Side-chain choices in an antibody against a DUF3572 protein

The starting design is an antibody Fv set against a largely helical patch of a DUF3572 domain-containing protein from Alphaproteobacteria. All structures and binding outcomes here are in silico predictions, not measurements.

Target: MKAEQAETIALQAIAYIGANEYALNALMSQSGMGPDDLRENLTDPAFLAGIMDFLLADEGNLLAFCEEINCQPELIVSARRALPGAENLWDG

Starting design: VH: EVQLVQSGAEVKKPGSSVKVSCKASGYTFTKSTINWVRQAPGQGLEWMGEIIVLVLVTFYAQKFQGRVTITADKSTSTAYMELSSLRSEDTAVYYCARAPQKKKDNYAMDYWGQGTTVTVSS VL: DIQMTQSPSSLSASVGDRVTITCRISENVGNRLAWYQQKPGKAPKLLIYAADKLADGVPSRFSGSGSGTDFTLTISSLQPEDFATYYCQHLVGDEFTFGQGTKLEIK

Modelled complex:
């Protein structure tokens, strides 16, 4: 997967999380993220990788997002691998 | 040229809702936030909330939490603000305003709509 | 919640005067502070962003200073078109709160 495609998927994930008050609050509390981080970092691939990590950490959120954008979970894993820091995720 | 054009004046009854539109032109709509600011007669400016257009994430002032909904339609470059459970004290001019999403530390509202007068009376 | 206090609430001045308006904020906002001018019946106009940066098309007689909690808008030589209401706004966190305004009137 190309990095540009992975970034697009990560932006879609942020939109999904932002539409769900519980998910947005969980993201912000678990990551220590504030509103300014969302205002500033939407073009930062490392920030987008962190969003994908949040999504991948919860099967419920992952499957709901995949249903929203009509994709298989393997696409999300592929997108994460195209973003910074993927070499430390798992033995895969 | 950057423009924000708002929908026309509204007269509403208490307990109803109002939805104001803000059509943007002359720039890339998704590279901005849209803020909503109101001003009651003889009063100061009051920030209501914003939408980060690229991802449609919203933040609201605590005062309006639960009554305000901000949305945007990327295909029409239009933002909306809906205020529910209207009261007489919601009588105000409502502005939309753009903030560019280009630079850290610059969220200032550089272009404003013309304002929409909402009058809440029985 | 972040509290904002703008001083003075109103001010009378003559053309040619130097005018200073202050904005004090209960928390450190760095340089994330803007100043706006508003004339009756008109939308606000951005004057200063990032505490001290002049917005496009704004005359150089306007200047901003300060950082953190204390900010100042200065008009070095007041012109007839500068009689308006001025607002500061912080731009940090959950809410982008405005000061209560300073009405600048002709003496």
């Amino acid at each position: 997967m190309k990095a540009e495609q992975a970034e697009t998927i990560a932006l879609q994930a942020i939109a999904y999380i932002g539409a769900n008050e519980y998910a947005l609050n969980a993201l912000m509390s678990q990551s220590g993220m504030g509103p300014d981080d969302l205002r500033e970092n939407l073009t930062d691939p490392a920030f987008l990788a962190g969003i994908m990590d949040f999504l991948l950490a919860d099967e419920g959120n992952l499957l709901a997002f995949c249903e929203e954008i009509n994709c298989q979970p393997e696409l999300i894993v592929s997108a994460r691998r195209a973003l910074p820091g993927a070499e430390n995720l798992w033995d895969g | 040229e950057v423009q924000l054009v708002q929908s026309g004046a509204e007269v509403k009854k208490p307990g109803s809702s109002v939805k104001v539109s803000c059509k943007a032109s002359g720039y890339t709509f998704t590279k901005s936030t849209i803020n909503w600011v109101r001003q009651a007669p003889g009063q100061g400016l009051e920030w209501m909330g914003e939408i980060i257009v690229l991802v449609l994430v919203t933040f609201y002032a605590q005062k309006f939490q639960g009554r305000v909904t901000i949305t945007a339609d990327k295909s029409t470059s239009t933002a909306y603000m809906e205020l529910s459970s209207l009261r007489s004290e919601d009588t105000a001019v409502y502005y939309c305003a753009r903030a560019p999403q280009k630079k850290k530390d610059n969220y200032a509202m550089d272009y404003w709509g013309q304002g929409t007068t909402v009058t809440v009376s029985s | 919640d972040i509290q904002m206090t703008q001083s003075p609430s109103s001010l009378s001045a003559s053309v040619g005067d130097r005018v200073t308006i202050t904005c004090r904020i209960s928390e450190n906002v760095g340089n994330r502070l803007a100043w706006y001018q508003q004339k009756p019946g008109k939308a606000p106009k951005l004057l200063i962003y990032a505490a001290d940066k002049l917005a496009d098309g704004v005359p150089s007689r306007f200047s901003g200073s300060g950082s953190g909690t204390d900010f100042t808008l200065t008009i070095s030589s007041l012109q007839p078109e500068d009689f308006a209401t001025y607002y500061c706004q912080h731009l940090v966190g959950d809410e982008f709160t405005f000061g209560q305004g300073t009405k600048l009137e002709i003496k």

Numbering runs sequentially along each chain. Heavy-chain Leu54 and Val55 cover a nonpolar patch around target Leu11 and Leu42, while heavy-chain Phe59 meets target Met28 and Pro35. Target Arg39 forms a salt bridge with heavy-chain Glu50 and is flanked by heavy-chain Ile52 and Tyr107 and light-chain Phe96. Light-chain Arg32 pairs with target Asp36 and Glu40. This design is the initial running best.

What happens with light-chain L91K and G93R? The candidate is expected to reduce affinity. In CDR-L3, Leu91 only grazes target Asp36, while the Gly93 backbone hydrogen-bonds to target Asp36 and Arg39. The candidate cannot be placed reliably. A long cation replacing glycine may crowd or repel Arg39, though either substitution could be responsible.

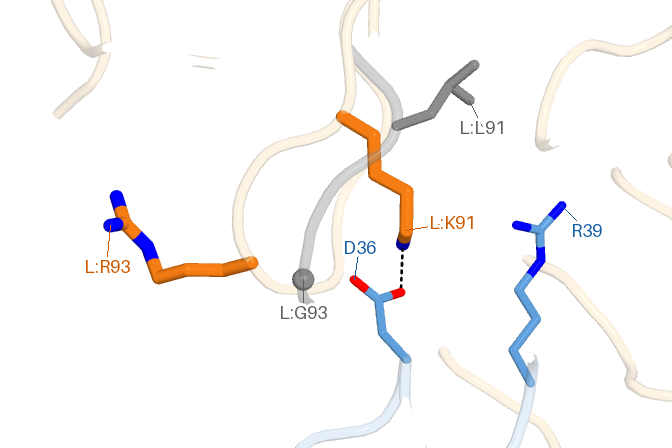
Light-chain G93R and L91K near target Asp36 and Arg39, with old side chains gray, new ones orange and target residues blue. These views use one predicted model apiece and draw its polar contacts as dashes; a bond that most other predictions lack is treated as absent in the text.

How do heavy-chain V57Y and light-chain R32Y fare? They are strongly disfavored by the calculation, with no dependable pose. Val57 lightly brushes target Ile14, Gly18, Leu24 and Leu38, where a ring may not fit. Tyrosine also lacks the charge behind Arg32's salt bridges.

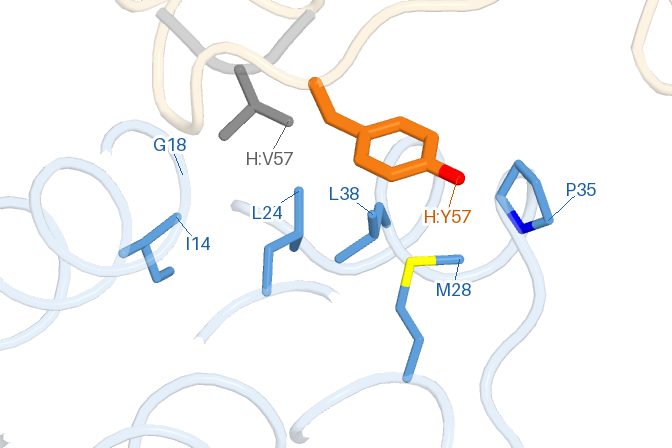
Heavy-chain V57Y with target Ile14, Gly18, Leu24, Met28, Pro35 and Leu38.

What about heavy-chain Y107H with light-chain L91S? Predicted affinity is about the same, so the running best stays. Histidine reproduces tyrosine's contacts with target Arg39 and Glu40, including the hydrogen bond to Glu40. Serine, like leucine, only skims target Asp36.

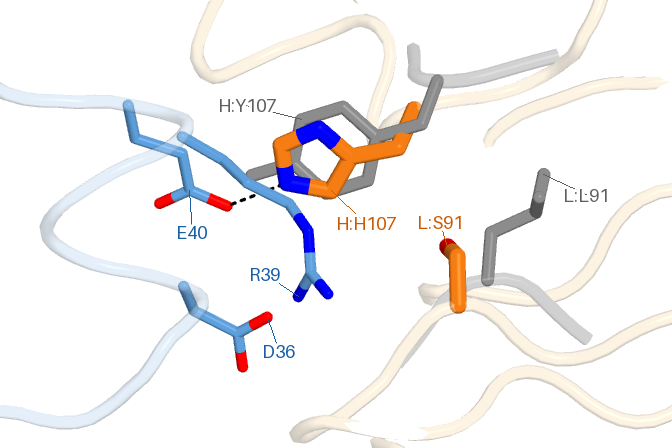
Heavy-chain Y107H and light-chain L91S with target Asp36, Arg39 and Glu40.

How does heavy-chain F59Y plus Y107L compare? It underperforms badly in silico, and its pose is uncertain. Leucine cannot supply Tyr107's hydrogen bond to target Glu40, and a hydroxyl at 59 may suit target Met28 and Pro35 poorly. Their separate effects are unknown.

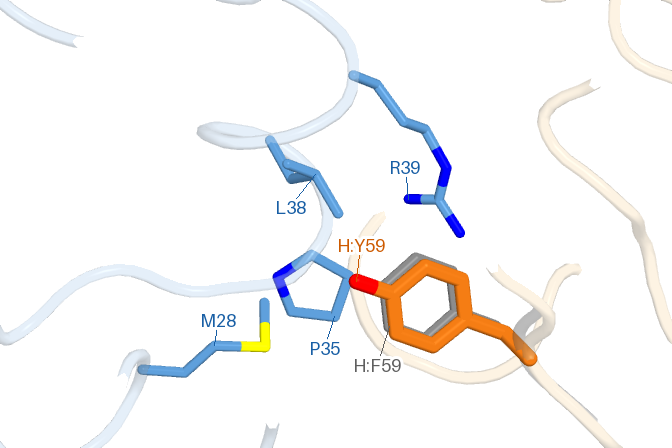
Heavy-chain F59Y with target Met28, Pro35, Leu38 and Arg39.

What follows from heavy-chain L56G and K103E? This pair is expected to enhance affinity and becomes the running best. Neither position, in CDR-H2 and CDR-H3 respectively, touches the target consistently before or after. Heavy-chain Tyr107 gains contact with target Asp36, while light-chain Gly93 loses its hydrogen bond there. These contacts do not explain the gain.

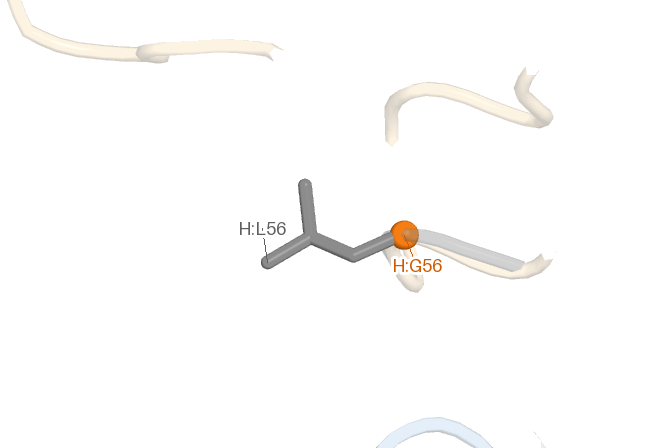
Heavy-chain L56G, with no target residue close enough to draw.

What do heavy-chain D105T and light-chain F96M do? Together they are computed to be unfavorable. Asp105 has a backbone hydrogen bond to target Glu40, despite their like charges, and threonine loses that contact. Met96 still touches target Arg39, but a flexible chain may support the flat guanidinium group less well than a ring does.

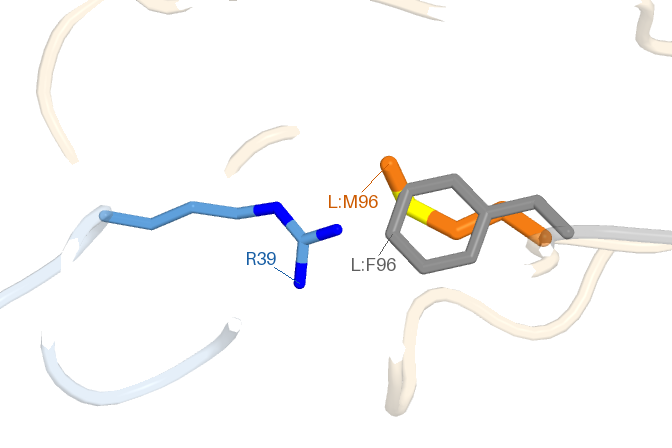
Light-chain F96M beside target Arg39.

How does CDR-H3 respond to heavy-chain K104L and Y107L? The candidate underperforms in silico. Leu104 gives up lysine's marginal contact with target Glu40. Leu107 keeps target Arg39 but loses Asp36 and Glu40, hydrogen bond included. Nonpolar side chains appear to be a poor match for this acidic edge.

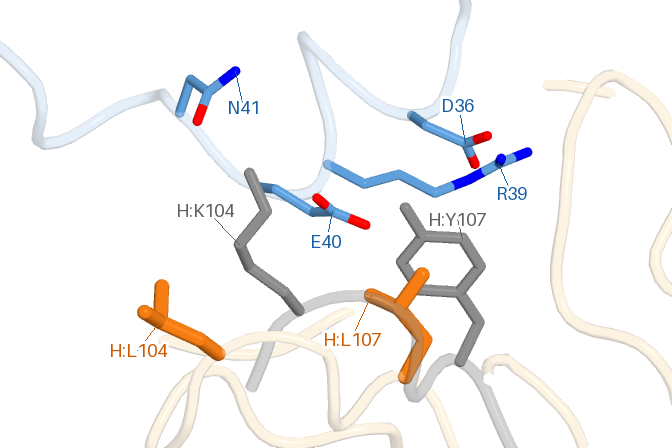
Heavy-chain Y107L and K104L with target Asp36, Arg39, Glu40 and Asn41.

And heavy-chain F59V with Y107W? The calculation disfavors them. Valine still reaches target Pro35, but tryptophan retains only Arg39 and drops the hydrogen bond to Glu40. Heavy-chain Val55 also loses contact with target Ala15. An aromatic ring at 107 may not suffice without a well-placed polar group.

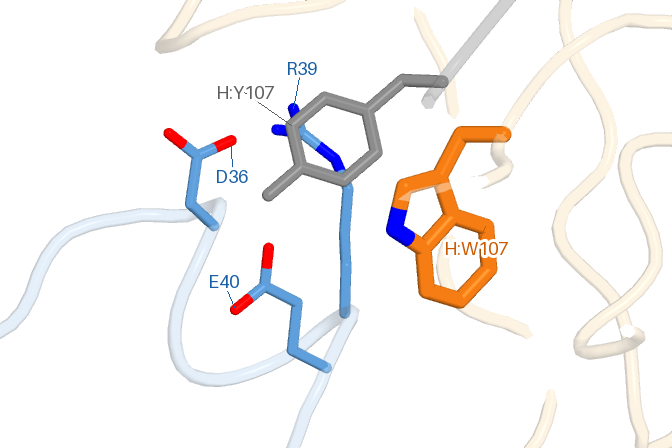
Heavy-chain Y107W with target Asp36, Arg39 and Glu40.

What results from heavy-chain T33I and Y107H? The candidate outperforms in silico and is the new running best. In CDR-H1, Thr33 has no lasting contact, whereas the larger isoleucine rests against target Arg39. His107 gives up target Asp36 but holds Arg39 and the Glu40 hydrogen bond. Heavy-chain Glu50 also packs against Arg39, and light-chain Asp94 meets target Pro35. Fuller enclosure of the arginine plausibly helps, although neither substitution is tested alone.

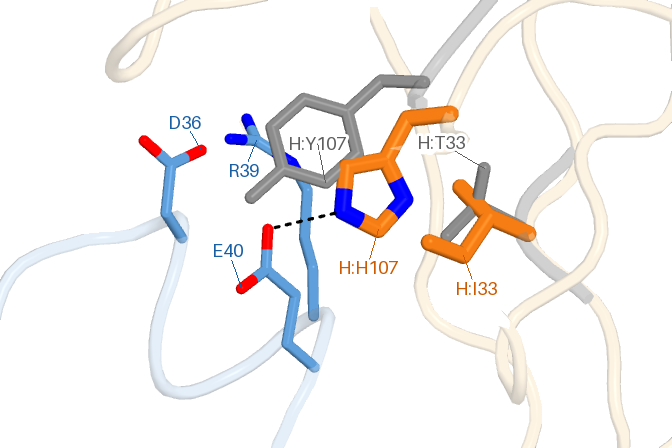
Heavy-chain Y107H and T33I with target Asp36, Arg39 and Glu40.

How do heavy-chain E50D and light-chain L91Y perform? They are favored by the calculation, and both join the running best. The shorter aspartate keeps the salt bridge to target Arg39 with less packing, and heavy-chain Phe59 now reaches that arginine. Tyr91 remains at the fringe of target Asp36, which regains a hydrogen bond from light-chain Gly93 but loses packing from light-chain Arg32. The gain may come from the neighbors resettling.

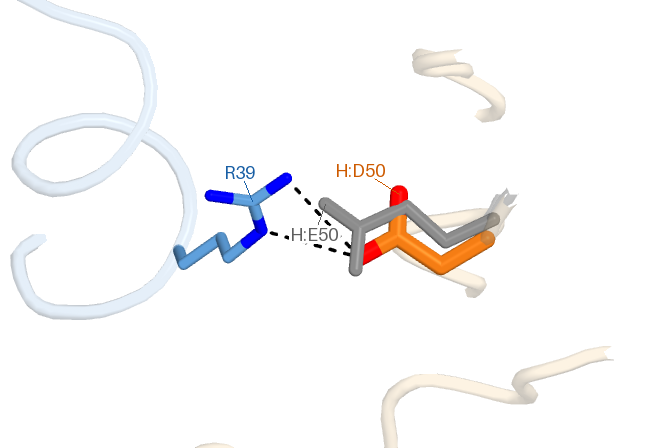
Heavy-chain E50D beside target Arg39.

What is the effect of heavy-chain F59L and light-chain F96I? They are expected to reduce affinity sharply, and no trustworthy pose emerges. Both phenylalanines border target Arg39, and Phe59 also covers target Pro35. Aliphatic replacements remain hydrophobic but lack the flat faces that probably suit arginine and proline.

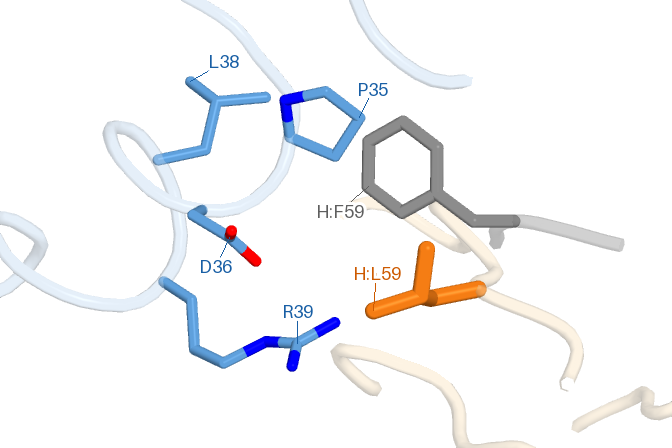
Heavy-chain F59L with target Pro35, Asp36, Leu38 and Arg39.

Where do heavy-chain V55S and light-chain R32K lead? The pair is computed to be highly unfavorable. Valine touches target Leu11, Ile14, Ala15 and Leu42, while the small, polar serine keeps only Ile14. Lys32 loses both of arginine's salt bridges and scarcely reaches target Glu40. Nonpolar and charged contacts thus erode together.

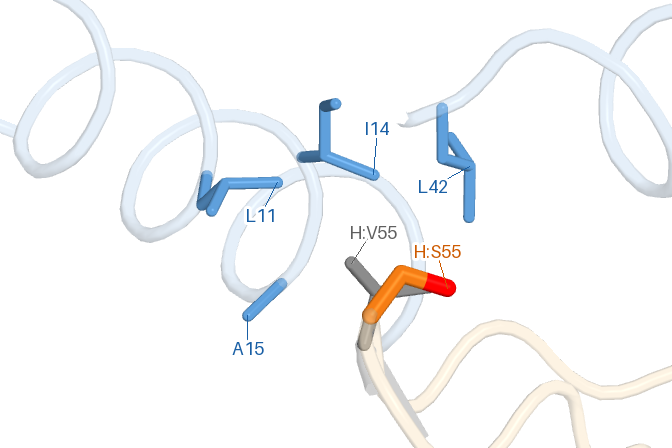
Heavy-chain V55S with target Leu11, Ile14, Ala15 and Leu42.

What comes of heavy-chain D105V and N106R? The calculation is essentially indifferent, and neither is kept. Valine removes the like charge near target Glu40. Arg106 lies against target Arg39 and Glu40, where asparagine had no steady contact, but heavy-chain His107 loses its hold on both. One set of contacts seems to replace another.

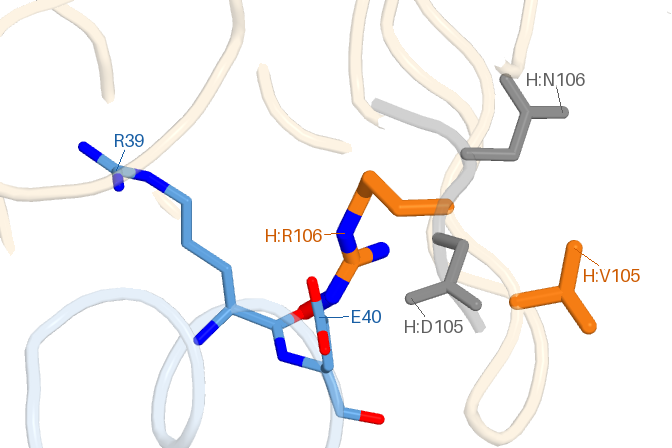
Heavy-chain N106R and D105V with target Arg39 and Glu40.

How about heavy-chain K102R with light-chain F96Y? The candidate performs on a par with the running best in silico and is set aside. Arg102 reaches target Thr43, which lysine did not. Tyr96 preserves the ring against target Arg39 and adds a hydrogen bond to it. These extra contacts bring no clear predicted benefit.

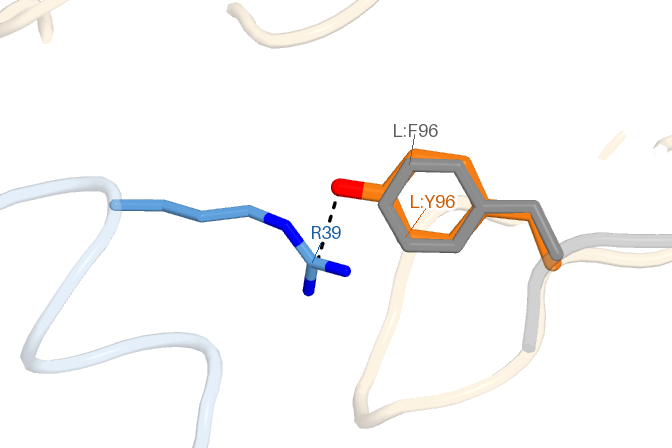
Light-chain F96Y beside target Arg39.

What if light-chain F96Y accompanies heavy-chain D105V? Expected affinity hardly moves, leaving the running best in place. Tyrosine again adds a hydrogen bond to target Arg39, and valine trades the like charge near target Glu40 for a faint touch. That repulsion may cost little, as can happen between charges exposed to water.

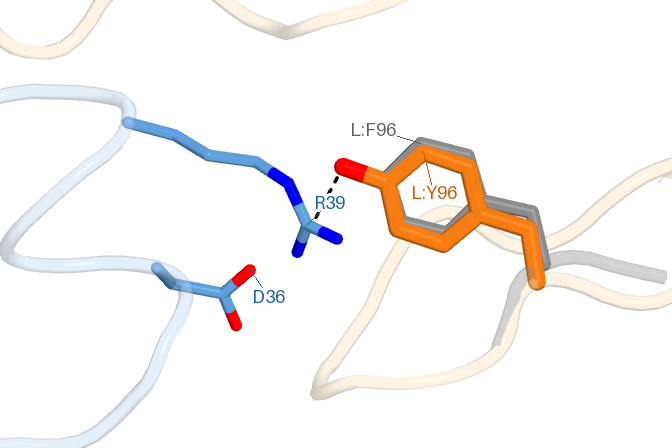
Light-chain F96Y with target Asp36 and Arg39.

How does heavy-chain D105T combine with light-chain R32K? The pair is computed to be roughly neutral and is not carried forward. Thr105 makes no stable contact, and this time Lys32 preserves the salt bridges to target Asp36 and Glu40. This suggests that V55S drives the earlier loss with R32K. It also points toward F96M in the earlier D105T pair, though that background differs.

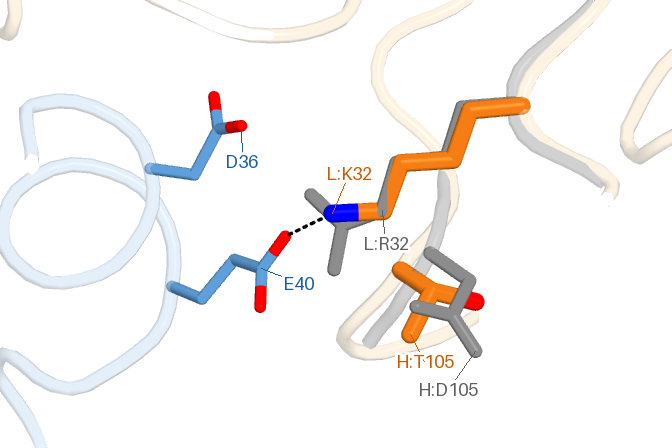
Light-chain R32K and heavy-chain D105T with target Asp36 and Glu40.

What do heavy-chain V55L and light-chain Y91F bring? The calculation disfavors them heavily and finds no convincing pose. Leucine may be too long for valine's place among target Leu11, Ile14, Ala15 and Leu42. Tyr91 has only a glancing contact with target Asp36, but a role for its lost hydroxyl cannot be excluded.

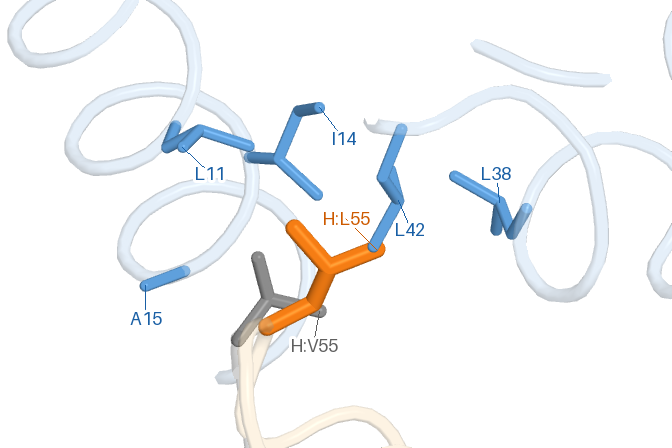
Heavy-chain V55L, overlaid on the running best's pose, with target Leu11, Ile14, Ala15, Leu38 and Leu42.

The overall best carries heavy-chain T33I, E50D, L56G, K103E and Y107H, plus light-chain L91Y. It far outperforms the start in silico, and its interface is modelled with confidence.

Final design: VH: EVQLVQSGAEVKKPGSSVKVSCKASGYTFTKSIINWVRQAPGQGLEWMGDIIVLVGVTFYAQKFQGRVTITADKSTSTAYMELSSLRSEDTAVYYCARAPQKEKDNHAMDYWGQGTTVTVSS VL: DIQMTQSPSSLSASVGDRVTITCRISENVGNRLAWYQQKPGKAPKLLIYAADKLADGVPSRFSGSGSGTDFTLTISSLQPEDFATYYCQHYVGDEFTFGQGTKLEIK

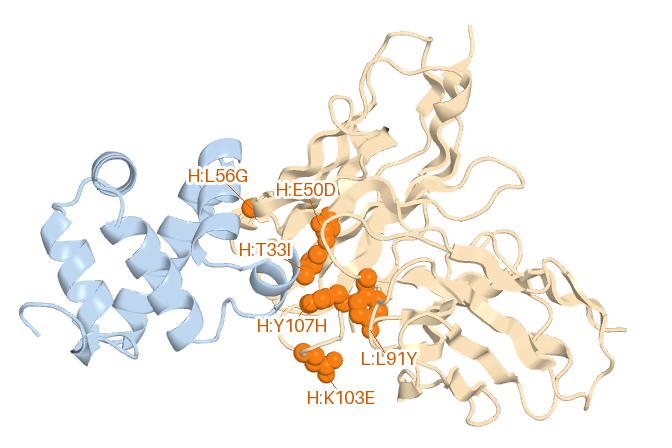
The final complex, with the target pale blue, the binder pale orange and side chains that differ from the start as orange spheres.

The predictions favor a binder that surrounds target Arg39. Heavy-chain Asp50 supplies the countercharge, heavy-chain Ile33 and Ile52 give nonpolar support, and heavy-chain Phe59 and light-chain Phe96 or Tyr96 provide rings. Heavy-chain Gln101 hydrogen-bonds to the arginine's backbone, and the backbone of light-chain Gly93 bonds to target Arg39 and Asp36.

At target Asp36 and Glu40, they favor a cation at light-chain 32 and a compact hydrogen-bonding ring, histidine or tyrosine, at heavy-chain 107. The nonpolar patch around target Leu11 and Leu42 is best served by heavy-chain Leu54 and Val55. Heavy-chain 105 appears tolerant.

Because every substitution comes with a partner, the cautions are inferences. The predictions argue against serine or leucine at heavy-chain 55, tyrosine at 57, replacing Phe59, and leucine or tryptophan at 107. In the light chain, they discourage losing the charge at 32, placing arginine at 93 and giving up the ring at 96.